Designing a nanobody against a DUF2185 domain-containing protein

How can a binder hold a surface that is partly charged and partly greasy? Carboxylates give up their water reluctantly and need polar partners in return, while hydrocarbon needs a close nonpolar fit. Our target, a DUF2185 domain-containing protein from the PVC group of bacteria, presents both side by side.

The target sequence is MAIAPLKPDLPNPWPFDQPPNCAVFTTVHVMRQGKAITHIFHDEDDHGWQFHYPGAKTTSDLMIVALKEIYFHDPTVIEVADLLPGWKAVRSNVGAPWKREKNEPDSPQSTLSQS

The starting nanobody is EVQLVESGGGLVQPGGSLRLSCAASGVTFRSYSAGWFRQAPGKGREFVATHRITRKGARTNYADSVKGRFTISRDNAGNSVYLQMNSLRAEDTAVYYCLFFGIAARRGREFYNYWGQGTQVTVSS

The predicted pose of the binder on its target:
């Protein structure tokens, strides 16, 4: 008898500074079109989180999901759950190392995220 | 029990205006952010506007397609969010959904994301 795959259990303790059911921003590219999460932002002004693929060009692609749904979608995001507010983490693909850098408020990437 | 009820939809001519309302009951939503999304036939749900509560105050964000035409606002005394829609176009035709959501927990509180049932907006001559 085949059992359908189950969602993984949440890490205990939960490693993000926001709870698993807190809202985060992402895009249809990530959640519905199979694109890897390659850009993660921990916003300074509200301590919120955003999870992106760099091909997102318009605010119309924006989605709001629970943070736990990001973990279910790509558990490797916990590798940067300690990212400081005001910082971003970037990688070339799943499995590549994350590079952390301070998020510049006026950059094209930051402007799209903050629209 | 929390309930969100959208109202104010309807049929309107191009260039016209509508004001959508979303009334929340069951809890106080002052600390929640709010937003509007829409869904046209055959398409996925699309971002329209948010009114975010941040440590530095409230911030509004709009989809590029509605900037300058739509305004999100809230009733400070109650649990309502509004969308003023001006200069309406045929491409604004959709079911509009309100959303209350929490981005950041203070004091370890859990937030839940609450969606309304939707209100139809049809822009047609």
């Amino acid at each position: 008898m085949a059992i359908a795959p189950l969602k993984p259990d949440l890490p205990n303790p939960w490693p993000f500074d926001q709870p698993p059911n807190c809202a985060v921003f992402t895009t249809v590219h990530v959640m519905r079109q199979g694109k890897a999460i390659t850009h993660i932002f921990h916003d300074e002004d509200d301590h919120g989180w955003q999870f992106h693929y760099p091909g997102a060009k318009t605010t119309s692609d924006l989605m709001i999901v629970a943070l736990k749904e990001i973990y279910f979608h790509d558990p490797t995001v916990i590798e940067v759950a300690d990212l400081l507010p005001g910082w971003k983490a970037v990688r070339s693909n799943v499995g590549a190392p994350w590079k952390r850098e301070k998020n510049e408020p006026d950059s094209p990437q930051s402007t799209l995220s903050q629209s | 029990e929390v309930q969100l009820v959208e109202s104010g939809g309807g049929l309107v001519q191009p260039g016209g205006s509508l004001r959508l309302s979303c009334a929340a009951s069951g809890v106080t939503f002052r600390s929640y952010s709010a937003g509007w999304f829409r869904q046209a036939p055959g398409k996925g749900r699309e971002f329209v506007a948010t009114h975010r509560i941040t440590r530095k105050g409230a911030r509004t964000n709009y989809a590029d397609s509605v900037k300058g035409r739509f305004t999100i606002s809230r009733d400070n005394a109650g649990n309502s969010v509004y969308l003023q829609m001006n200069s309406l176009r045929a491409e604004d035709t959709a079911v509009y959904y309100c959303l209350f959501f929490g981005i950041a927990a203070r004091r370890g509180r859990e937030f839940y994301n609450y969606w309304g049932q939707g209100t139809q907006v049809t822009v047609s001559s």

Numbering runs sequentially along each chain, without an antibody scheme. All structures and effects on binding here come from computation, not experiment.

At the outset, the binder's CDR2 faces the target's acidic Asp43, Asp45 and Asp46. Its CDR3 lies against target strand residues Ala23, Phe25 and Ile64 and the loop from Gln18 to Asn21, while its framework meets Thr59, Leu62 and Ile64.

What does A105W do in CDR3? Predicted binding is much weaker. Binder Ala105 rests against target Pro19 and hydrogen-bonds through its backbone to Gln18. The mutant cannot be placed reliably on the target, perhaps because an indole is too bulky for this close approach.

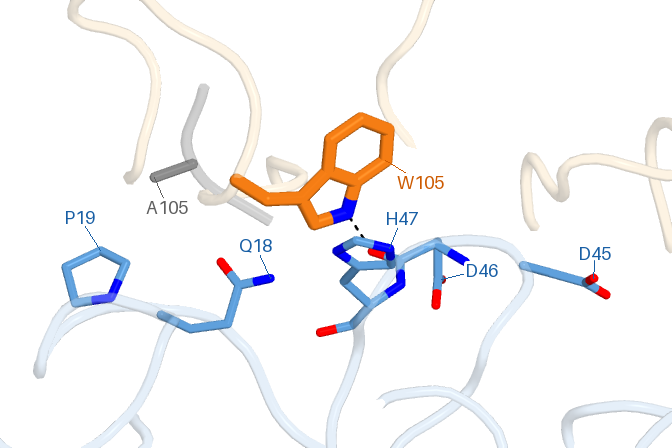
A105W near target Gln18, Pro19 and Asp46, with the old side chain gray, the new one orange and target residues blue. The close-ups each come from a single predicted structure, whose polar contacts are dashed; the text counts only contacts that most of the models share.

How about I53V+F101L, in CDR2 and CDR3? Again, predicted binding is much weaker. Binder Ile53 only grazes target Asp46, whereas Phe101 lies against Ala23, Phe25 and Ile64. No dependable pose emerges. Losing the broad aromatic face is a plausible cause, but neither substitution is tested alone.

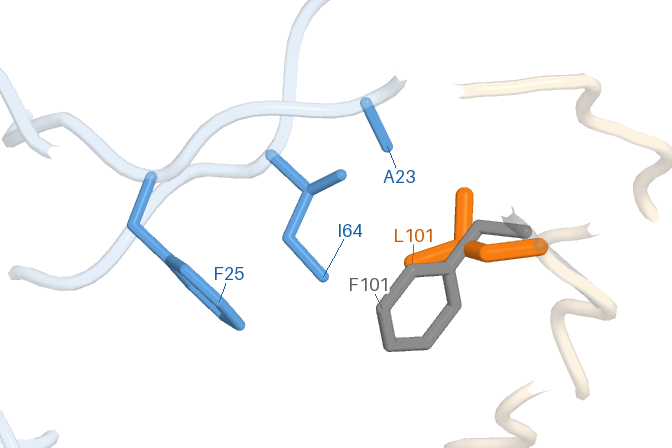
F101L laid onto the earlier design's pose, with target Ala23, Phe25 and Ile64.

And the CDR3 pair F101L+G102V? This mutant also has much weaker predicted binding. Besides losing the ring, it puts a branched side chain at binder Gly102, whose backbone hydrogen-bonds to that of target Ala23. Either could disturb the fit, and the uncertain pose cannot tell us which.

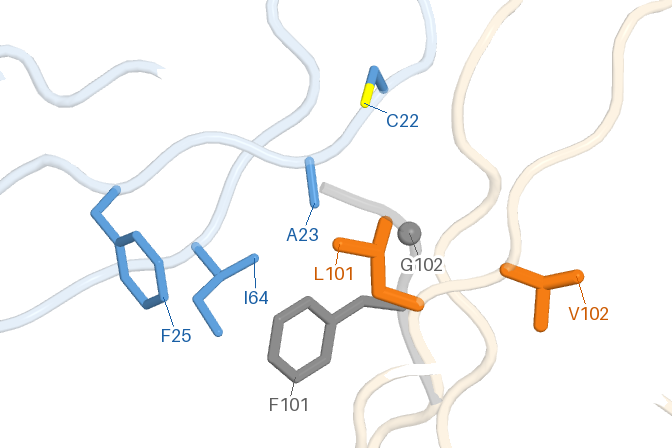
F101L+G102V laid onto the earlier design's pose, with target Cys22, Ala23, Phe25 and Ile64.

What happens with A104V, also in CDR3? Predicted binding is weaker. Alanine and valine both just brush target Gln18 and Asp46, but binder Arg55 loses its hydrogen bond to the backbone of target Glu44. The extra bulk may nudge the neighbouring loops.

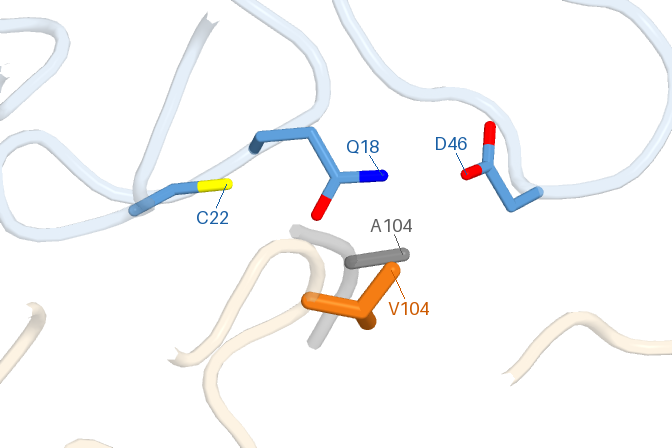
A104V beside target Gln18, Cys22 and Asp46.

Where does R59N+F101Y take us? To much weaker predicted binding. In CDR2, binder Arg59 forms a salt bridge with target Asp45 and a hydrogen bond with Gln114. Asparagine is shorter and uncharged, while tyrosine at 101 brings a hydroxyl to a nonpolar patch. The pose is unresolved, and either change could be responsible.

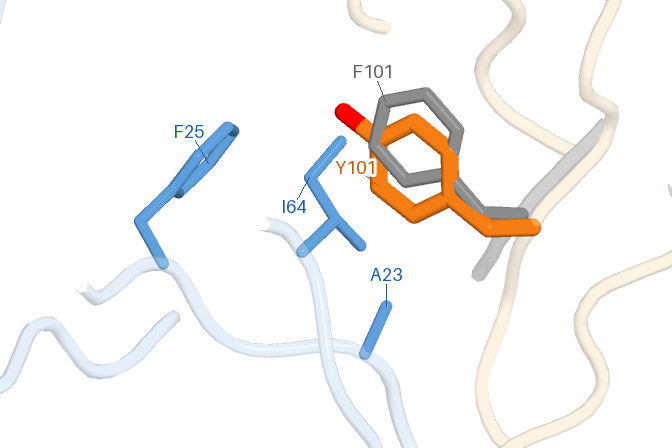
F101Y laid onto the earlier design's pose, with target Ala23, Phe25 and Ile64.

Does F111Y in CDR3 make a difference? Predicted binding is essentially unchanged. Binder Phe111 hydrogen-bonds through its backbone to target Asn21, which tyrosine only skims. That bond seems dispensable, and the hydroxyl finds no steady partner on the target. We keep the starting design.

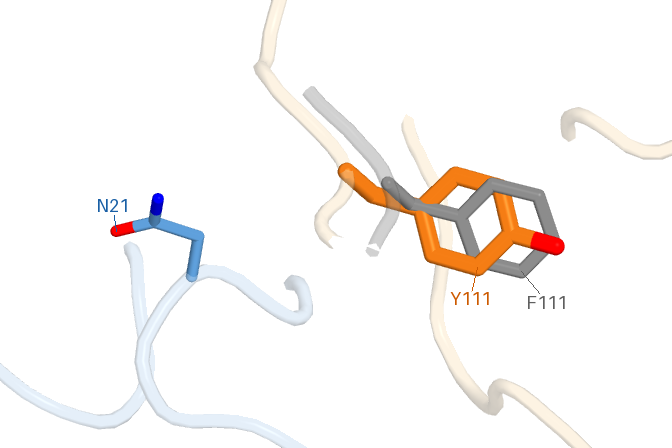
F111Y next to target Asn21.

What of I53L+A105F? Predicted binding comes out much weaker, with no trustworthy pose. Binder Ile53 has little contact to lose, while Ala105 sits close to target Gln18 and Pro19. Crowding by phenylalanine would echo the tryptophan result, though I53L may contribute.

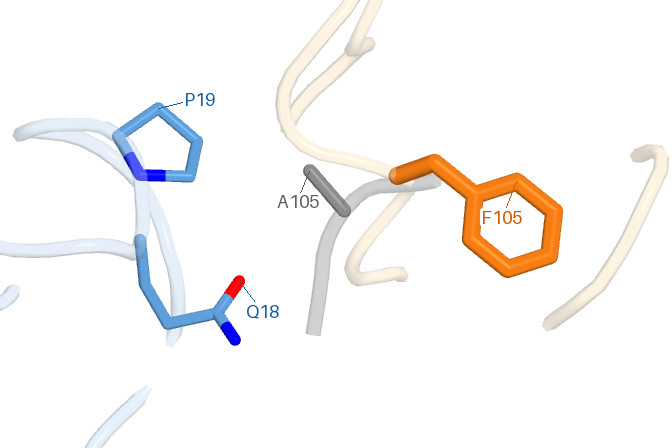
A105F laid onto the earlier design's pose, with target Gln18 and Pro19.

How does CDR3 respond to G102H+I103L? Predicted binding is stronger. Binder His102 keeps the backbone hydrogen bond to target Ala23, so glycine is not required there. Ile103 lay against target Phe25, Asp46 and Gly48; leucine lies against Ala23 and Phe25, perhaps a better match for its hydrocarbon. In the framework, Phe47 gains contact with target Ser60, and Asn61 with target Leu112. The substitutions share the credit, and this becomes the best design so far.

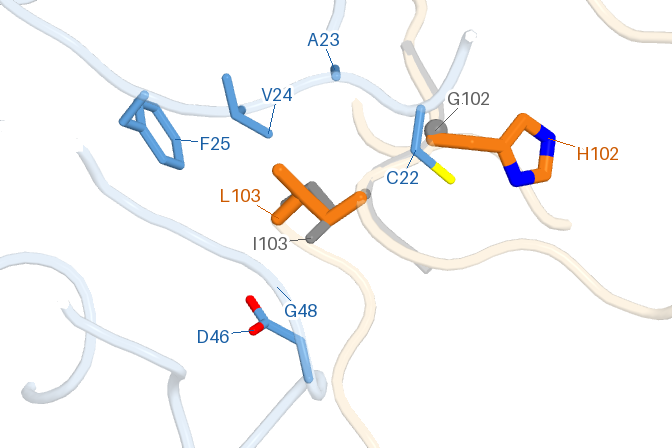
G102H+I103L with target Cys22, Ala23, Val24, Phe25, Asp46 and Gly48.

On this new background, what does R59L do? It makes predicted binding weaker. The binder's salt bridge from Arg59 to target Asp45 disappears, leucine finds no lasting contact, and binder Phe47 loses touch with target Ser60. With this substitution isolated, we can infer that the long, positive side chain is useful.

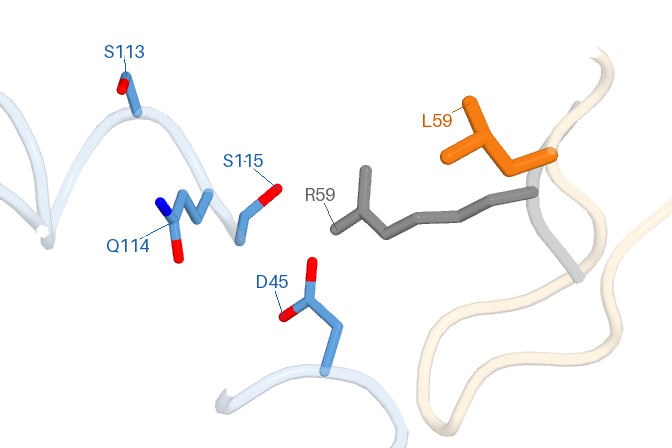
R59L near target Asp45, Ser113, Gln114 and Ser115.

Suppose we make T54N+R59L, both in CDR2? Now predicted binding is much weaker than for the best design so far, and the pose is uncertain. Binder Thr54 nestles against target Asp45 and Asp46. The loss exceeds that of R59L alone, suggesting that asparagine fits less well here, at least without Arg59.

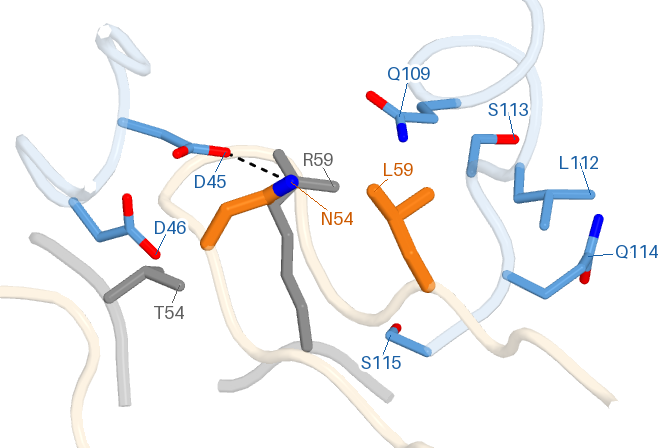
T54N+R59L with target Asp45, Asp46 and residues near the target's C-terminus.

What about R59L+A104H? Much weaker binding is predicted. Leucine gives up the salt bridge and merely grazes target Gln114. Where alanine made glancing contacts, binder His104 presses against target Gln18 and Asp46 and hydrogen-bonds to the Asp46 backbone, but binder Arg55 loses close contact with target Asp45 and His47. This is a larger loss than with R59L alone, so, as with valine, bulk at 104 may unsettle CDR2.

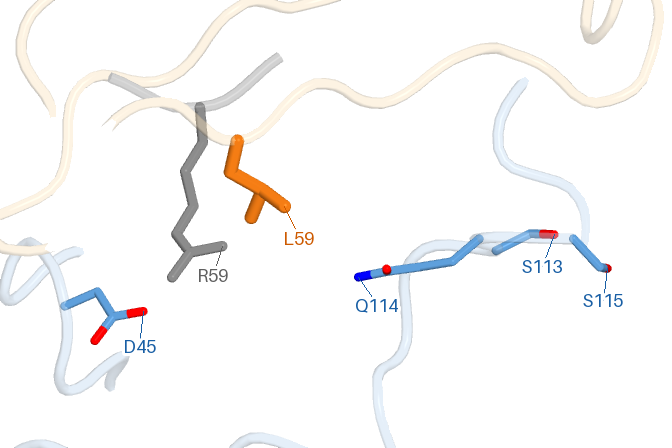
R59L near target Asp45, Ser113, Gln114 and Ser115.

Do R106P+F111E in CDR3 matter? Yes, predicted binding is weaker. Neither arginine nor proline at binder position 106 holds a steady contact. Phe111 brushes target Asn21 and Cys22, and glutamate only Asn21. These contacts explain little; a stiffer loop, or more negative charge near an acidic target, might be involved.

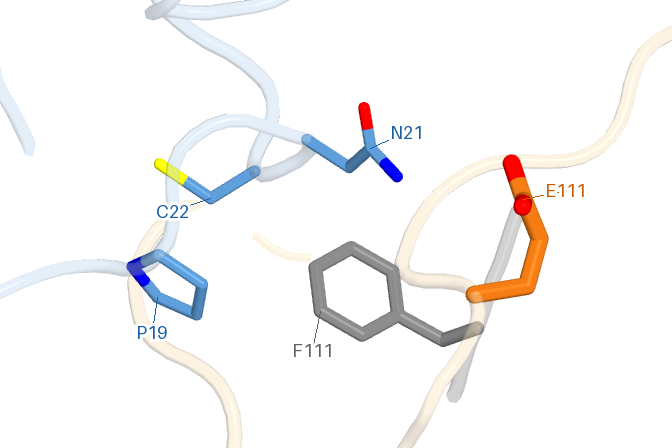
F111E beside target Pro19, Asn21 and Cys22.

How does R59N+F101Y fare now that His102 and Leu103 are present? Predicted binding is once more much weaker, with no reliable placement. The pair removes the binder's Arg59 salt bridge to target Asp45 and adds a hydroxyl where Phe101 meets Ala23 and Ile64. The altered CDR3 does not compensate.

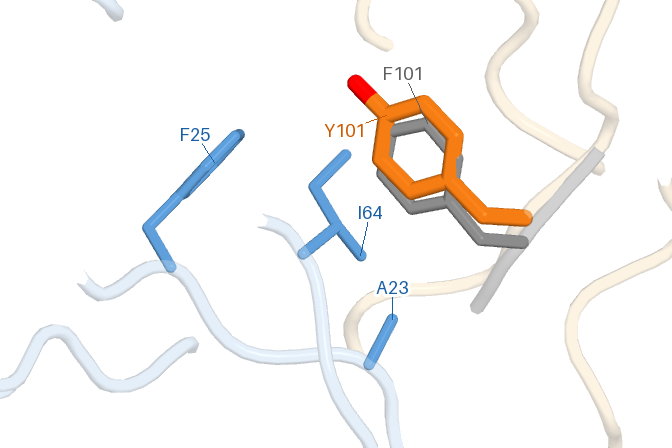
F101Y with target Ala23, Phe25 and Ile64.

What follows from N113I, near the end of CDR3? Predicted binding is much stronger. Binder Asn113 hydrogen-bonded to the backbone of target Asn21; isoleucine instead settles against Ala23, Val65 and Ala66. Covering these nonpolar strand residues probably repays the lost bond. Binder Lys56 also gains contact with target Asp45, Leu103 reaches Val24, and the Glu110 backbone hydrogen-bonds to Asn21. We carry this forward as the best design so far.

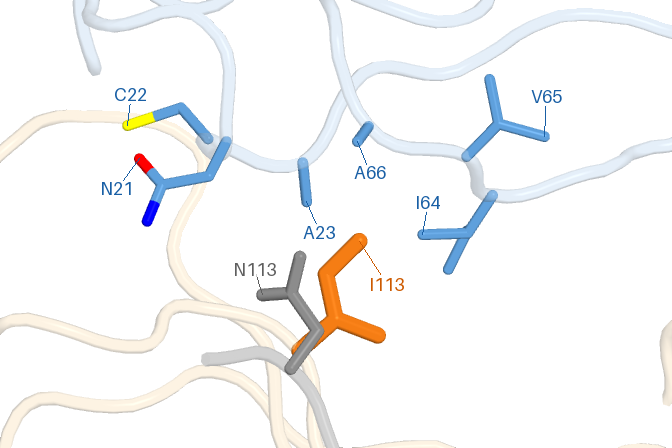
N113I with target Asn21, Ala23, Ile64, Val65 and Ala66.

Is T50S in CDR2 of any consequence? It leaves predicted binding weaker. Neither side chain has a persistent target contact, yet binder Leu103 loses its contact with target Val24. The threonine methyl may support the binding loops from within, though the contacts do not establish this.

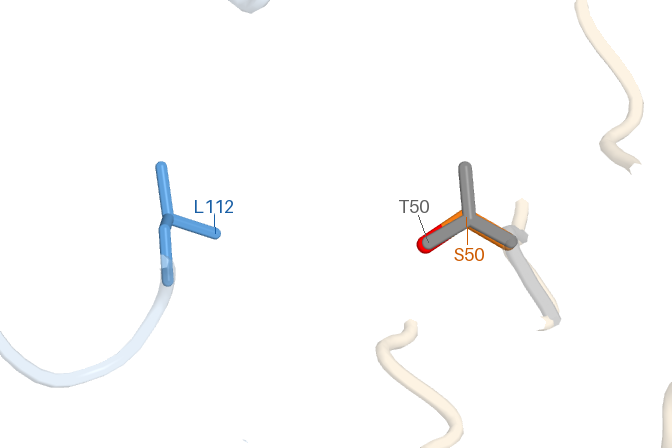
T50S with target Leu112.

What do we get from T54Y+E110Y? Predicted binding is much weaker. Binder Thr54 lies against target Asp45, and in CDR3 the Glu110 backbone bonds to target Asn21. No convincing pose is found. A large ring could crowd either place, and we cannot separate the effects.

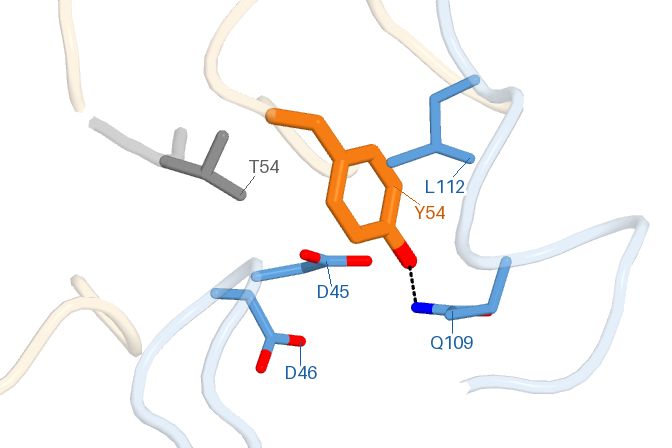
T54Y with target Asp45, Asp46, Gln109 and Leu112.

How about F111E+I113R? The prediction is for weaker binding. Binder position 111 still only skims target Asn21. Arg113 hydrogen-bonds to the backbone of target Ile64, while binder Tyr112 takes over isoleucine's contacts with Ala23, Val65 and Ala66. In CDR2, Arg55 and Lys56 lose close contact with target Asp45, and Arg55 loses a hydrogen bond to His47. Arginine probably suits the greasy patch poorly, but F111E also appeared in an earlier weaker mutant.

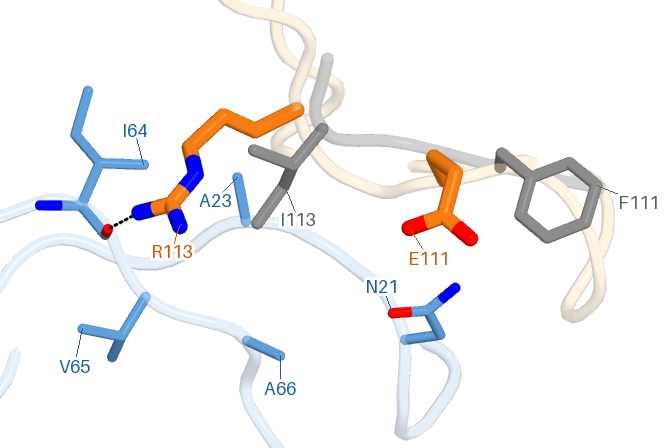
F111E+I113R with target Asn21, Ala23, Ile64, Val65 and Ala66.

And R52I+E110Y? Predicted binding is much weaker, and the nanobody shifts. In CDR2, Arg52 lay against target Phe25 and formed salt bridges with Asp43 and Asp46; isoleucine ends up by Ser60. Binder Tyr110 meets target Phe41, replacing the backbone bond to Asn21. Binder Arg55 loses its bond to target His47, and Lys56 its salt bridge to Asp45. Losing a charged anchor could explain the shift, though E110Y may share the blame.

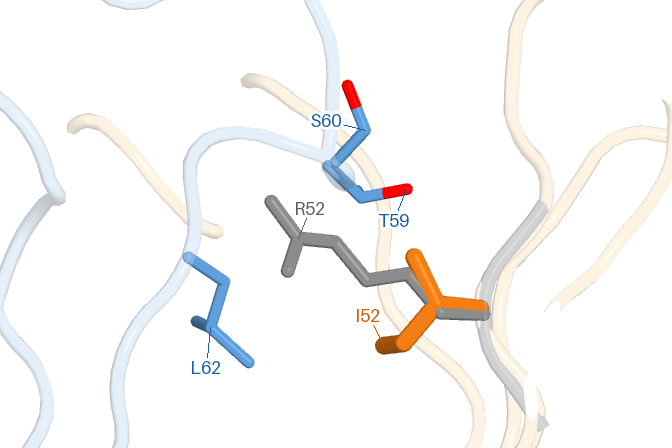
R52I, with the old binder laid onto the new pose, near target Thr59, Ser60 and Leu62.

The best design overall carries G102H+I103L+N113I. Its predicted binding is much stronger than that of the starting nanobody, and its interface is modelled with confidence.

Its sequence is EVQLVESGGGLVQPGGSLRLSCAASGVTFRSYSAGWFRQAPGKGREFVATHRITRKGARTNYADSVKGRFTISRDNAGNSVYLQMNSLRAEDTAVYYCLFFHLAARRGREFYIYWGQGTQVTVSS

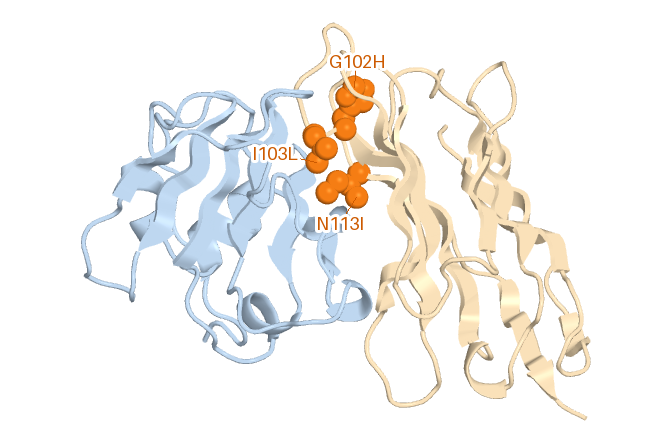
The final complex, with the target pale blue, the binder pale orange and side chains that differ from the start as orange spheres.

So what does this target want? The predictions favor positive side chains facing its acidic residues: binder Arg52 at Asp43 and Asp46, and Lys56 and Arg59 at Asp45, with Arg55 reaching His47. Of these, only Arg59 is tested alone.

On the target's strands, they favor nonpolar cover: binder Phe101 over Ala23, Phe25 and Ile64, Leu103 along Ala23 to Phe25, and especially Ile113 against Ala23, Val65 and Ala66. Binder His102 pairs backbone to backbone with target Ala23. The untested binder residues Phe37, Phe47 and Leu99 extend the cover to target Leu62 through Ile64.

The predictions also favor keeping alanine at binder positions 104 and 105, and threonine at 50 and 54. They argue against bulk near the target's Gln18 and Pro19, against removing positive charge opposite its aspartates and, more tentatively, against replacing Phe101 or putting charge at binder positions 111 and 113.